Variants of a minibinder against toluene-4-monooxygenase system protein D

The target was bacterial toluene-4-monooxygenase system protein D: MSTAEPIADPVGPVLQVGEVARAVADAAVTDNPGCRVDIRDRGSYVRVEVEGGECVLRRETIAEELGRPFKMSELELIMPSFVGRIETGGDVFRFYLGTSARKEASS

The starting binder was: EEFFFGPMDFLVVFYKNLKEEGEKNLKKVMLDFVEENRGNEGFDFSPEELPEKLREYIAEVKERIKTASGEERKLLEEYLEAAKDLLRVLLQ

Co-folded model of the target and the binder:
């Protein structure tokens, strides 16, 4: 497996393929401006990873990408894994590095 | 609706969804998934350990069912059947 250009401190969801996964991948680009977003399609699931130890996904952005109302609980149903740690809510999911995220918050 | 209880609940739901969608290579997909996600939160086991993890999960779900009712019990029964089915697939 080639890792010639891995992203640093990746965090983000691993999602079952489908319309929601595509919308989330697009939302990850929108909601994390200035960050590299690496999207790896593995056939039956897709990895959405944001460089730099923080990935924000907003319900509103996902809904816009889908063209319909969206609840973050729908994301949970197709998210069998994620990289990093997660902070959940009705409007925002935030993925972050465990120890590094704590250090960053305290600075 | 507490789908974010642990990695085994999510893994079983993933399997169930794949099967419902007609995935032809269920065993390969599930083993590849486990291997790629080793080291993620709650995913500290290898694909070859998955059958044992499923047996542990099945036993745990059976205990949870004893004290569950209504929609929670129905979901747990679905997870149990999916976990048993995945185990069978892995052992073929």
């Amino acid at each position: 497996m080639s890792t010639a250009e891995p992203i640093a401190d990746p965090v983000g969801p691993v999602l079952q393929v489908g319309e929601v996964a595509r919308a989330v991948a697009d939302a990850a680009v929108t909601d994390n401006p200035g960050c590299r977003v690496d999207i790896r399609d593995r056939g039956s699931y897709v990895r959405v990873e944001v460089e730099g130890g923080e990935c924000v996904l907003r319900r509103e952005t996902i809904a816009e990408e889908l063209g319909r109302p969206f609840k973050m609980s729908e994301l949970e149903l197709i998210m069998p894994s994620f990289v990093g740690r997660i902070e959940t809510g009705g409007d925002v999911f935030r993925f972050y590095l465990g120890t590094s995220a704590r250090k960053e918050a305290s600075s | 609706e507490e789908f974010f209880f642990g990695p085994m609940d999510f893994l079983v739901v993933f399997y169930k969804n794949l099967k419902e969608e007609g995935e032809k290579n269920l065993k390969k997909v599930m083993l590849d998934f486990v291997e790629e996600n080793r080291g993620n939160e709650g995913f500290d086991f290898s694909p070859e350990e998955l059958p044992e993890k499923l047996r542990e999960y099945i036993a745990e779900v059976k205990e949870r069912i004893k004290t569950a009712s209504g929609e929670e019990r129905k979901l747990l029964e679905e997870y149990l059947e999916a976990a048993k089915d995945l185990l069978r697939v892995l052992l073929q």

All structures and outcomes below were predicted computationally, and none was tested by experiment.

1. L18Q was predicted to reduce binding. L18, in the binder's first helix, had only grazed target S44. The glutamine variant could not be placed reliably on the target, and so marginal a contact did not explain the loss.

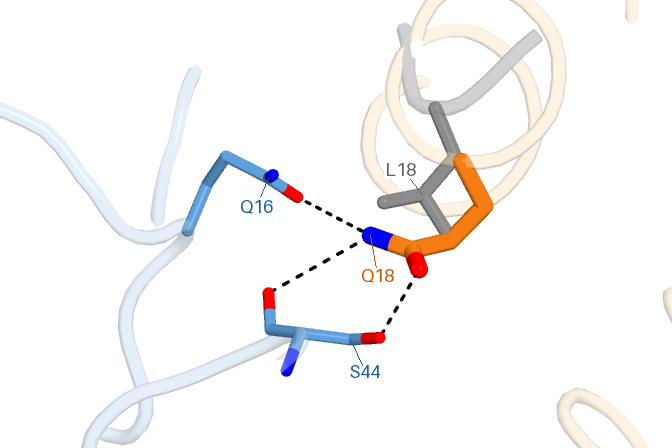
L18Q near target Q16 and S44, with the old side chain in gray, the new one in orange and target residues in blue. These views use one predicted model apiece and draw its polar contacts as dashes; the text goes by what most predictions agree on, which may be fewer bonds.

2. Carrying E36P, the binder was predicted to bind worse than the incumbent, still the starting design. E36, in the second helix, had formed salt bridges with target R42 and R47 and a hydrogen bond with Y45, packing against all three. No dependable complex emerged. Proline removed the charge and may also have distorted the helix.

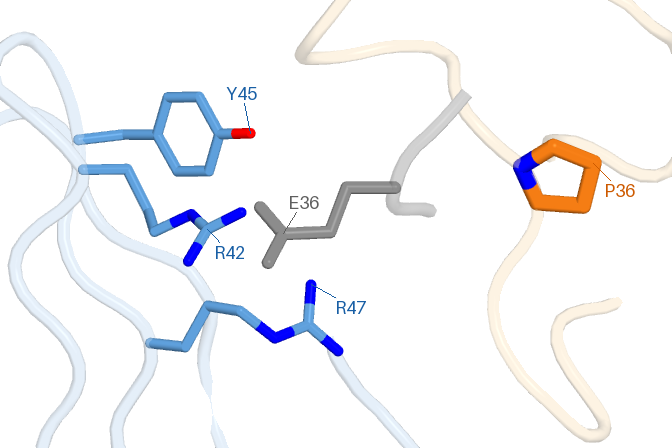
E36P overlaid on the earlier pose, with target R42, Y45 and R47.

3. E36Q weakened predicted affinity and left the binding mode uncertain. Glutamine has nearly the shape of glutamate and can still hydrogen-bond, so the result suggested that target R42 and R47 favored a negatively charged partner.

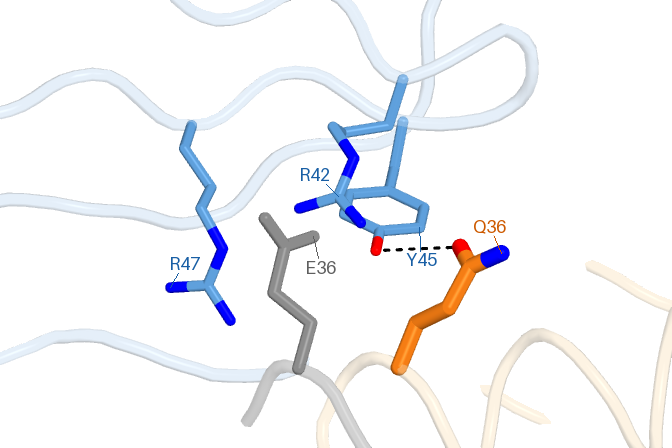
E36Q beside target R42, Y45 and R47.

4. With N17L, modelled binding was impaired relative to the incumbent. N17, in the first helix, had packed against target Q16 and hydrogen-bonded to it. Leucine's side chain cannot form that bond, a plausible cause, although its own contacts could not be established.

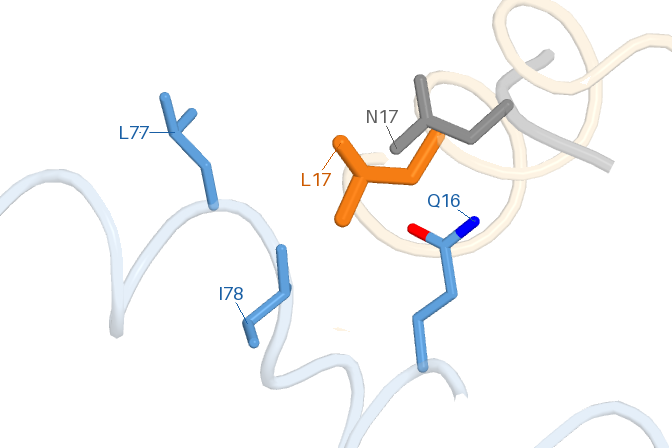
N17L with target Q16, L77 and I78.

5. For the E36R variant, the computed strength of binding shrank. No reliable pose was obtained, but a positive charge in place of the salt-bridging glutamate was probably repelled by target R42 and R47.

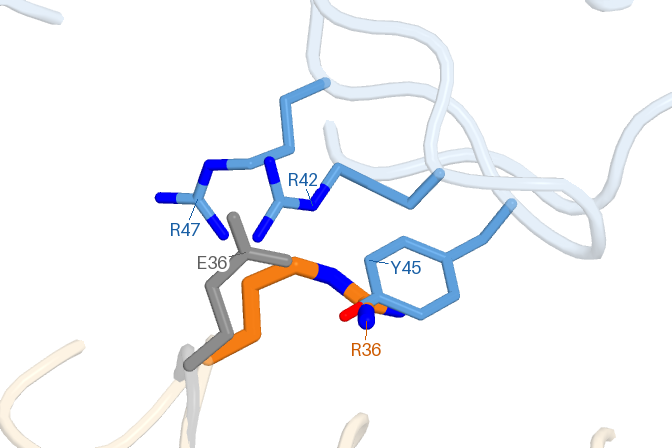
E36R superposed on the earlier pose, beside target R42, Y45 and R47.

6. The prediction for N40S was reduced binding. N40, in the loop after the second helix, had hydrogen-bonded to target S81 and the F82 backbone while resting against V83. The variant's placement was uncertain; serine may have been too small to make all of these contacts along the strand.

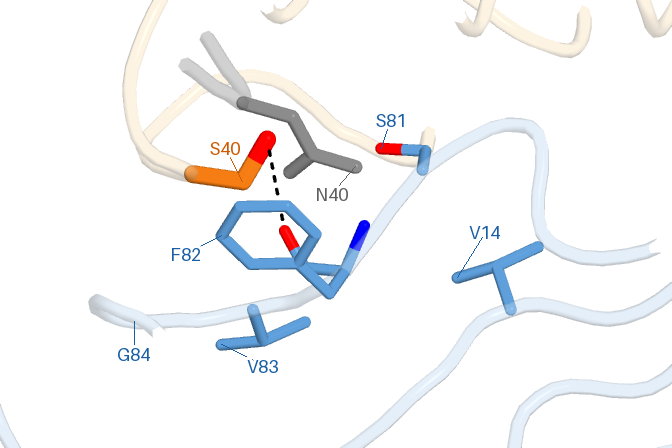
N40S near target V14 and S81 through G84.

7. Carrying N40I, the binder was expected to bind less well than the incumbent, and its position on the target was unresolved. Isoleucine offered nonpolar bulk, but its branched shape and lack of an amide may have suited target S81 through V83 poorly.

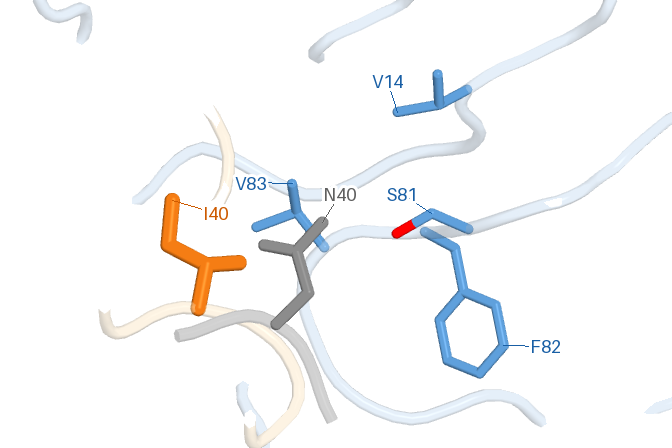
N40I with target V14, S81, F82 and V83.

8. F14Q lowered predicted affinity. F14, in the first helix, had lain against target Q16, Y45 and P80. The variant gave no trustworthy pose, but a flexible polar side chain was presumably a poor substitute for the ring's broad nonpolar surface.

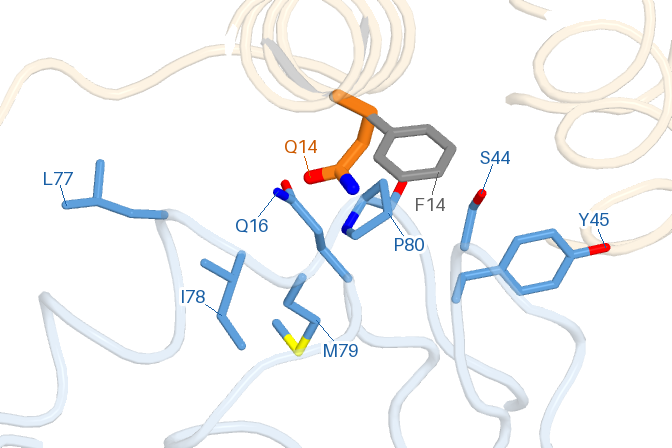
F14Q overlaid on the earlier pose, with target residues including Q16, Y45 and P80.

9. With F10R, predicted binding was greatly improved over the incumbent. F10, in the first helix, had packed against target P80. Arginine kept that contact and added a hydrogen bond to the target M79 backbone, while binder F5 gained packing against target E76. A long side chain with a hydrogen-bonding tip apparently suited both the proline ring and the backbone of this target loop. The variant became the incumbent.

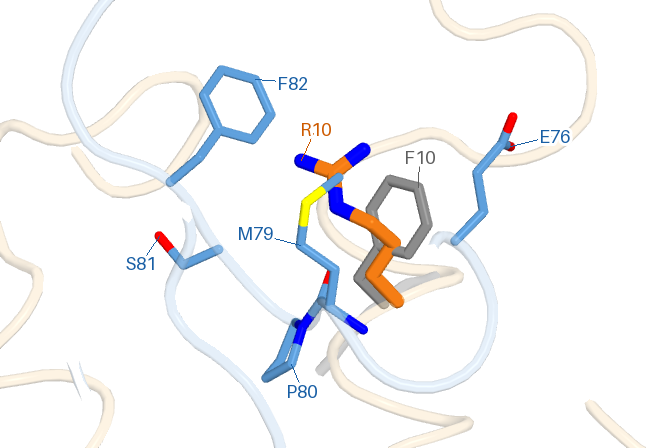
F10R with target E76 and M79 through F82.

10. For the F3H variant, the computed strength of binding stayed about the same. In the incumbent, F3 of the N-terminal loop only brushed target T88, and histidine made similarly faint contact with target E76. Binder E36 gained packing against target R47. Position 3 appeared to contribute little, and F3 was retained.

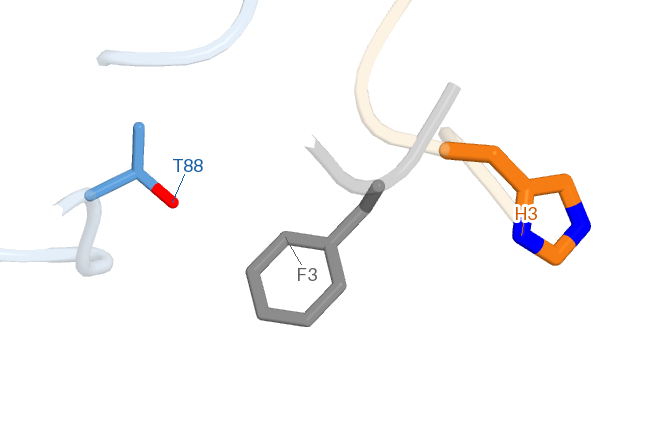
F3H beside target T88.

11. N40D was predicted to reduce binding. In the incumbent, N40 hydrogen-bonded to target S81 and the F82 backbone and packed against F82 and V83; aspartate held no stable contact. Binder F5 also lost target E76 and L77, and R10 lost its bond to M79, although binder E36 and E41 gained packing against target R47 and G84, respectively. A charged group lacking the amide's hydrogen-bond donor seemed ill matched to this strand.

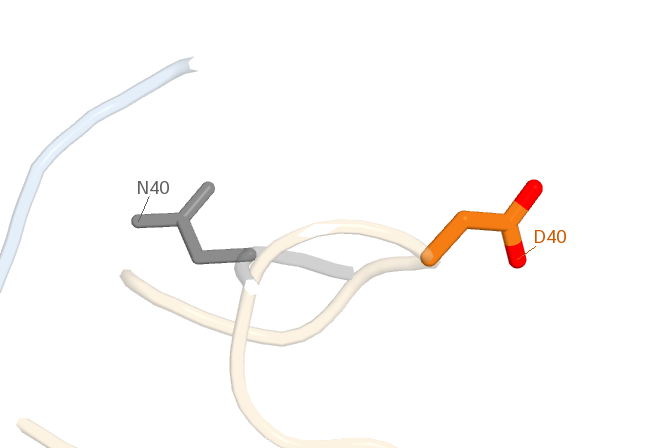
N40D, with the old binder overlaid on the new pose and no target residue near enough to draw.

12. Carrying N40S, now alongside R10, the binder was modelled as binding worse than the incumbent. Serine kept the hydrogen bonds to target S81 and F82 but lost the packing against F82 and V83, and binder F33 lost target V14. New contacts from binder R10, E36 and N37 did not compensate, suggesting that hydrogen bonding alone was insufficient at position 40.

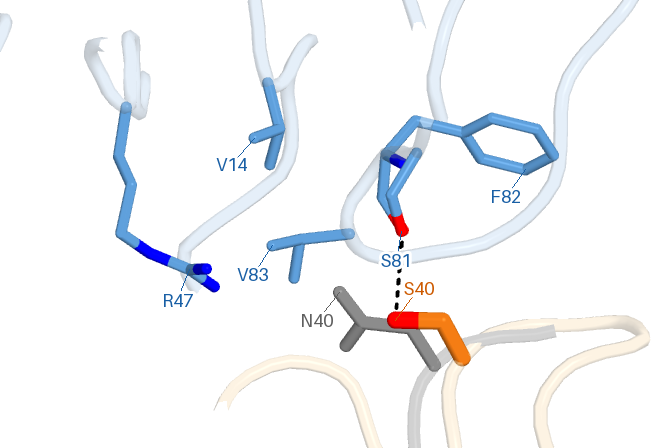
N40S with target V14, R47 and S81 through V83.

13. E36R, repeated on the R10 background, sharply weakened predicted affinity. The incumbent's E36 had a salt bridge with target R42 and a hydrogen bond with Y45. Arginine again yielded no reliable complex, consistent with charge repulsion.

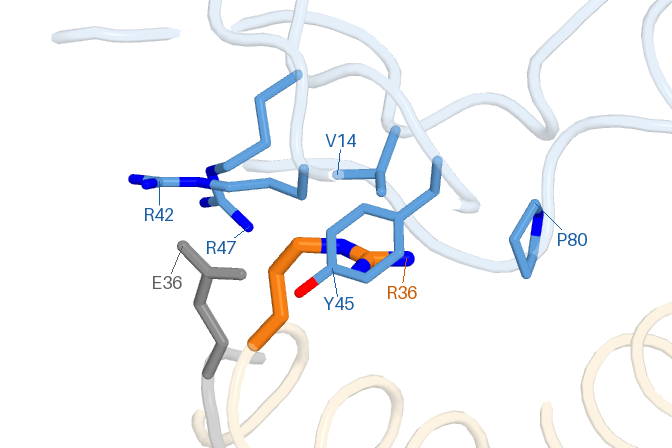
E36R overlaid on the earlier pose, with target residues including R42, Y45 and R47.

14. With E36S, modelled binding was impaired relative to the incumbent. Serine hydrogen-bonded to target R42 and Y45 and, through its backbone, to R47, but the salt bridge and packing were gone. Binder F5 and F33 lost target E76 and V14, respectively, while R10 gained a bond to the target P80 backbone. Neutral hydrogen bonds apparently could not replace the charge pair.

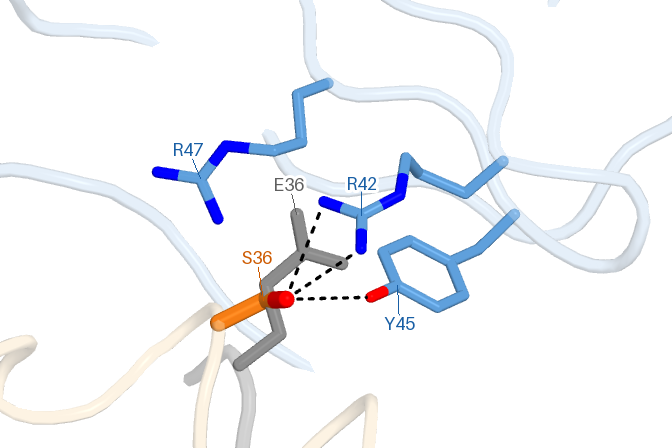
E36S beside target R42, Y45 and R47.

15. For the N37Y variant, the predicted strength of binding shrank greatly. N37, in the second helix, had hydrogen-bonded to target R47 and packed against S81. Tyrosine kept both interactions and added packing against V14, Y45 and R47, and binder E36 gained a salt bridge with R47. However, binder N40 lost its packing against target F82 and V83, so the larger ring may have displaced the neighboring loop.

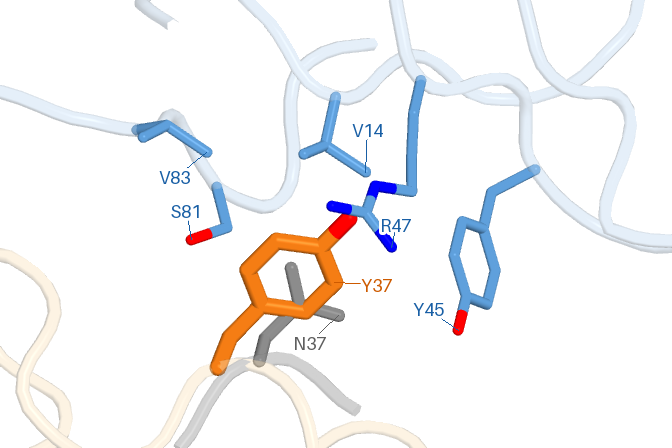
N37Y among target V14, Y45, R47, S81 and V83.

16. The prediction for V29Y was a large reduction in binding. V29, in the second helix, had scarcely reached target S44. Tyrosine packed against it, while binder N40 lost contact with target V83. The added bulk may have shifted the binder, though the contacts did not account for the size of the drop.

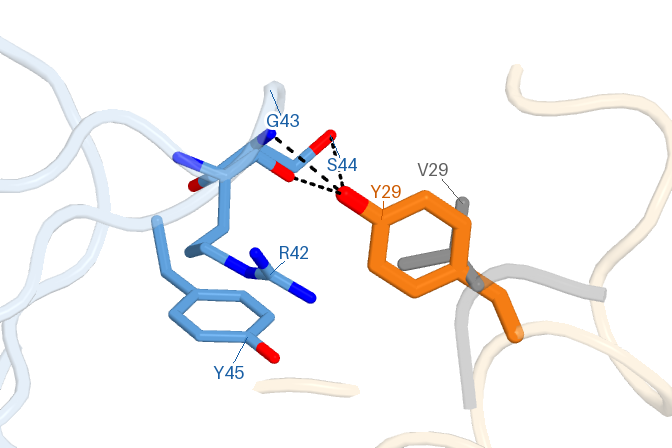
V29Y beside target R42 through Y45.

17. Carrying E36D, the binder was predicted to bind better than the incumbent. Whereas the incumbent's glutamate formed a salt bridge only with target R42, aspartate paired with both R42 and R47, kept the Y45 contacts and added a hydrogen bond from its backbone to R47. Binder N37 gained a hydrogen bond to target S81, although F33 lost target V14 and S81. The shorter side chain probably positioned the charge better between the arginines. The change was carried forward with F10R.

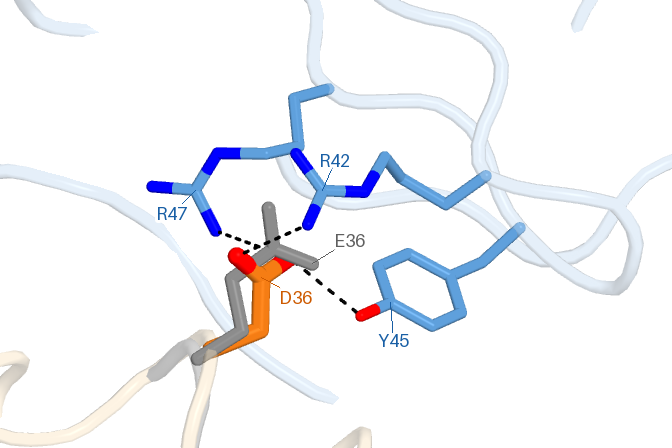
E36D with target R42, Y45 and R47.

18. F14V severely weakened computed affinity. Valine still touched target Q16 and P80 but did not reach Y45, and binder E21 lost its hydrogen bond to Q16. Together with F14Q, this suggested that the site favored a large nonpolar side chain.

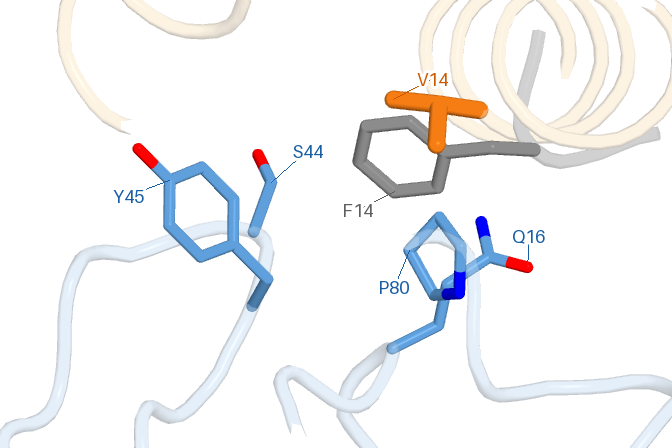
F14V among target Q16, S44, Y45 and P80.

19. With E41A, predicted binding was improved over the incumbent. Loop residue E41 had packed against target F82; alanine contacted both S81 and F82. Binder F4 gained packing against target F82 and I86, and F33 regained S81. Binder R10 lost its hydrogen bond to target M79, and N40 lost those to S81 and F82. The small, uncharged side chain may have allowed closer nonpolar packing that outweighed these losses. The change was kept.

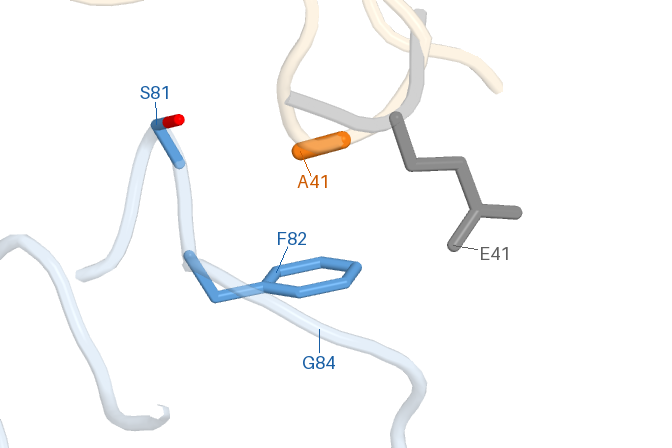
E41A beside target S81, F82 and G84.

The best design combined F10R, E36D and E41A. It had a confidently modelled interface and was predicted to bind far better than the starting binder. Its sequence was: EEFFFGPMDRLVVFYKNLKEEGEKNLKKVMLDFVEDNRGNAGFDFSPEELPEKLREYIAEVKERIKTASGEERKLLEEYLEAAKDLLRVLLQ

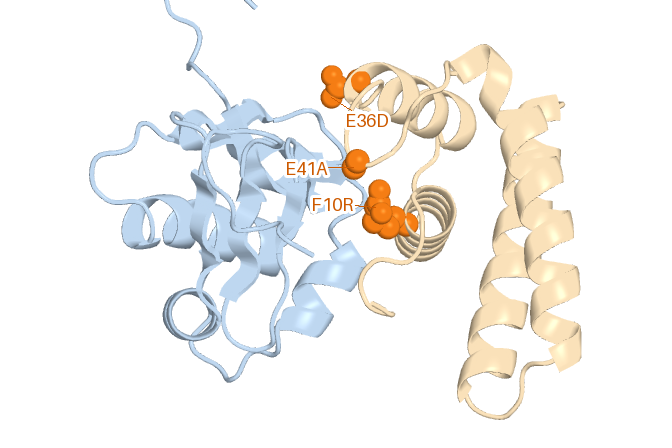
The whole final complex, with the target in pale blue, the binder in pale orange and the changed side chains R10, D36 and A41 as orange spheres.

Overall, the predictions favored a negative charge at binder position 36, preferably aspartate, facing target R42, Y45 and R47. In the first helix, they favored arginine at 10 for the target loop at M79 and P80, phenylalanine at 14 against Q16 and P80, and a hydrogen-bonding asparagine at 17 for Q16. Along the target strand from S81 to V83, they favored asparagine at 37 and 40 and a small alanine at 41. The fit of N40 seemed to matter beyond its hydrogen bonds, since only its contact with V83 remained in the best design. Binder F4, F33 and F43 supplied further aromatic packing but were never varied.

The predictions disfavored neutral or positive residues at binder position 36, smaller or polar residues at 14, leucine at 17, glutamine at 18, and serine, isoleucine or aspartate at 40. Bulky tyrosines at 29 and 37 were strongly disfavored even though each added local contacts.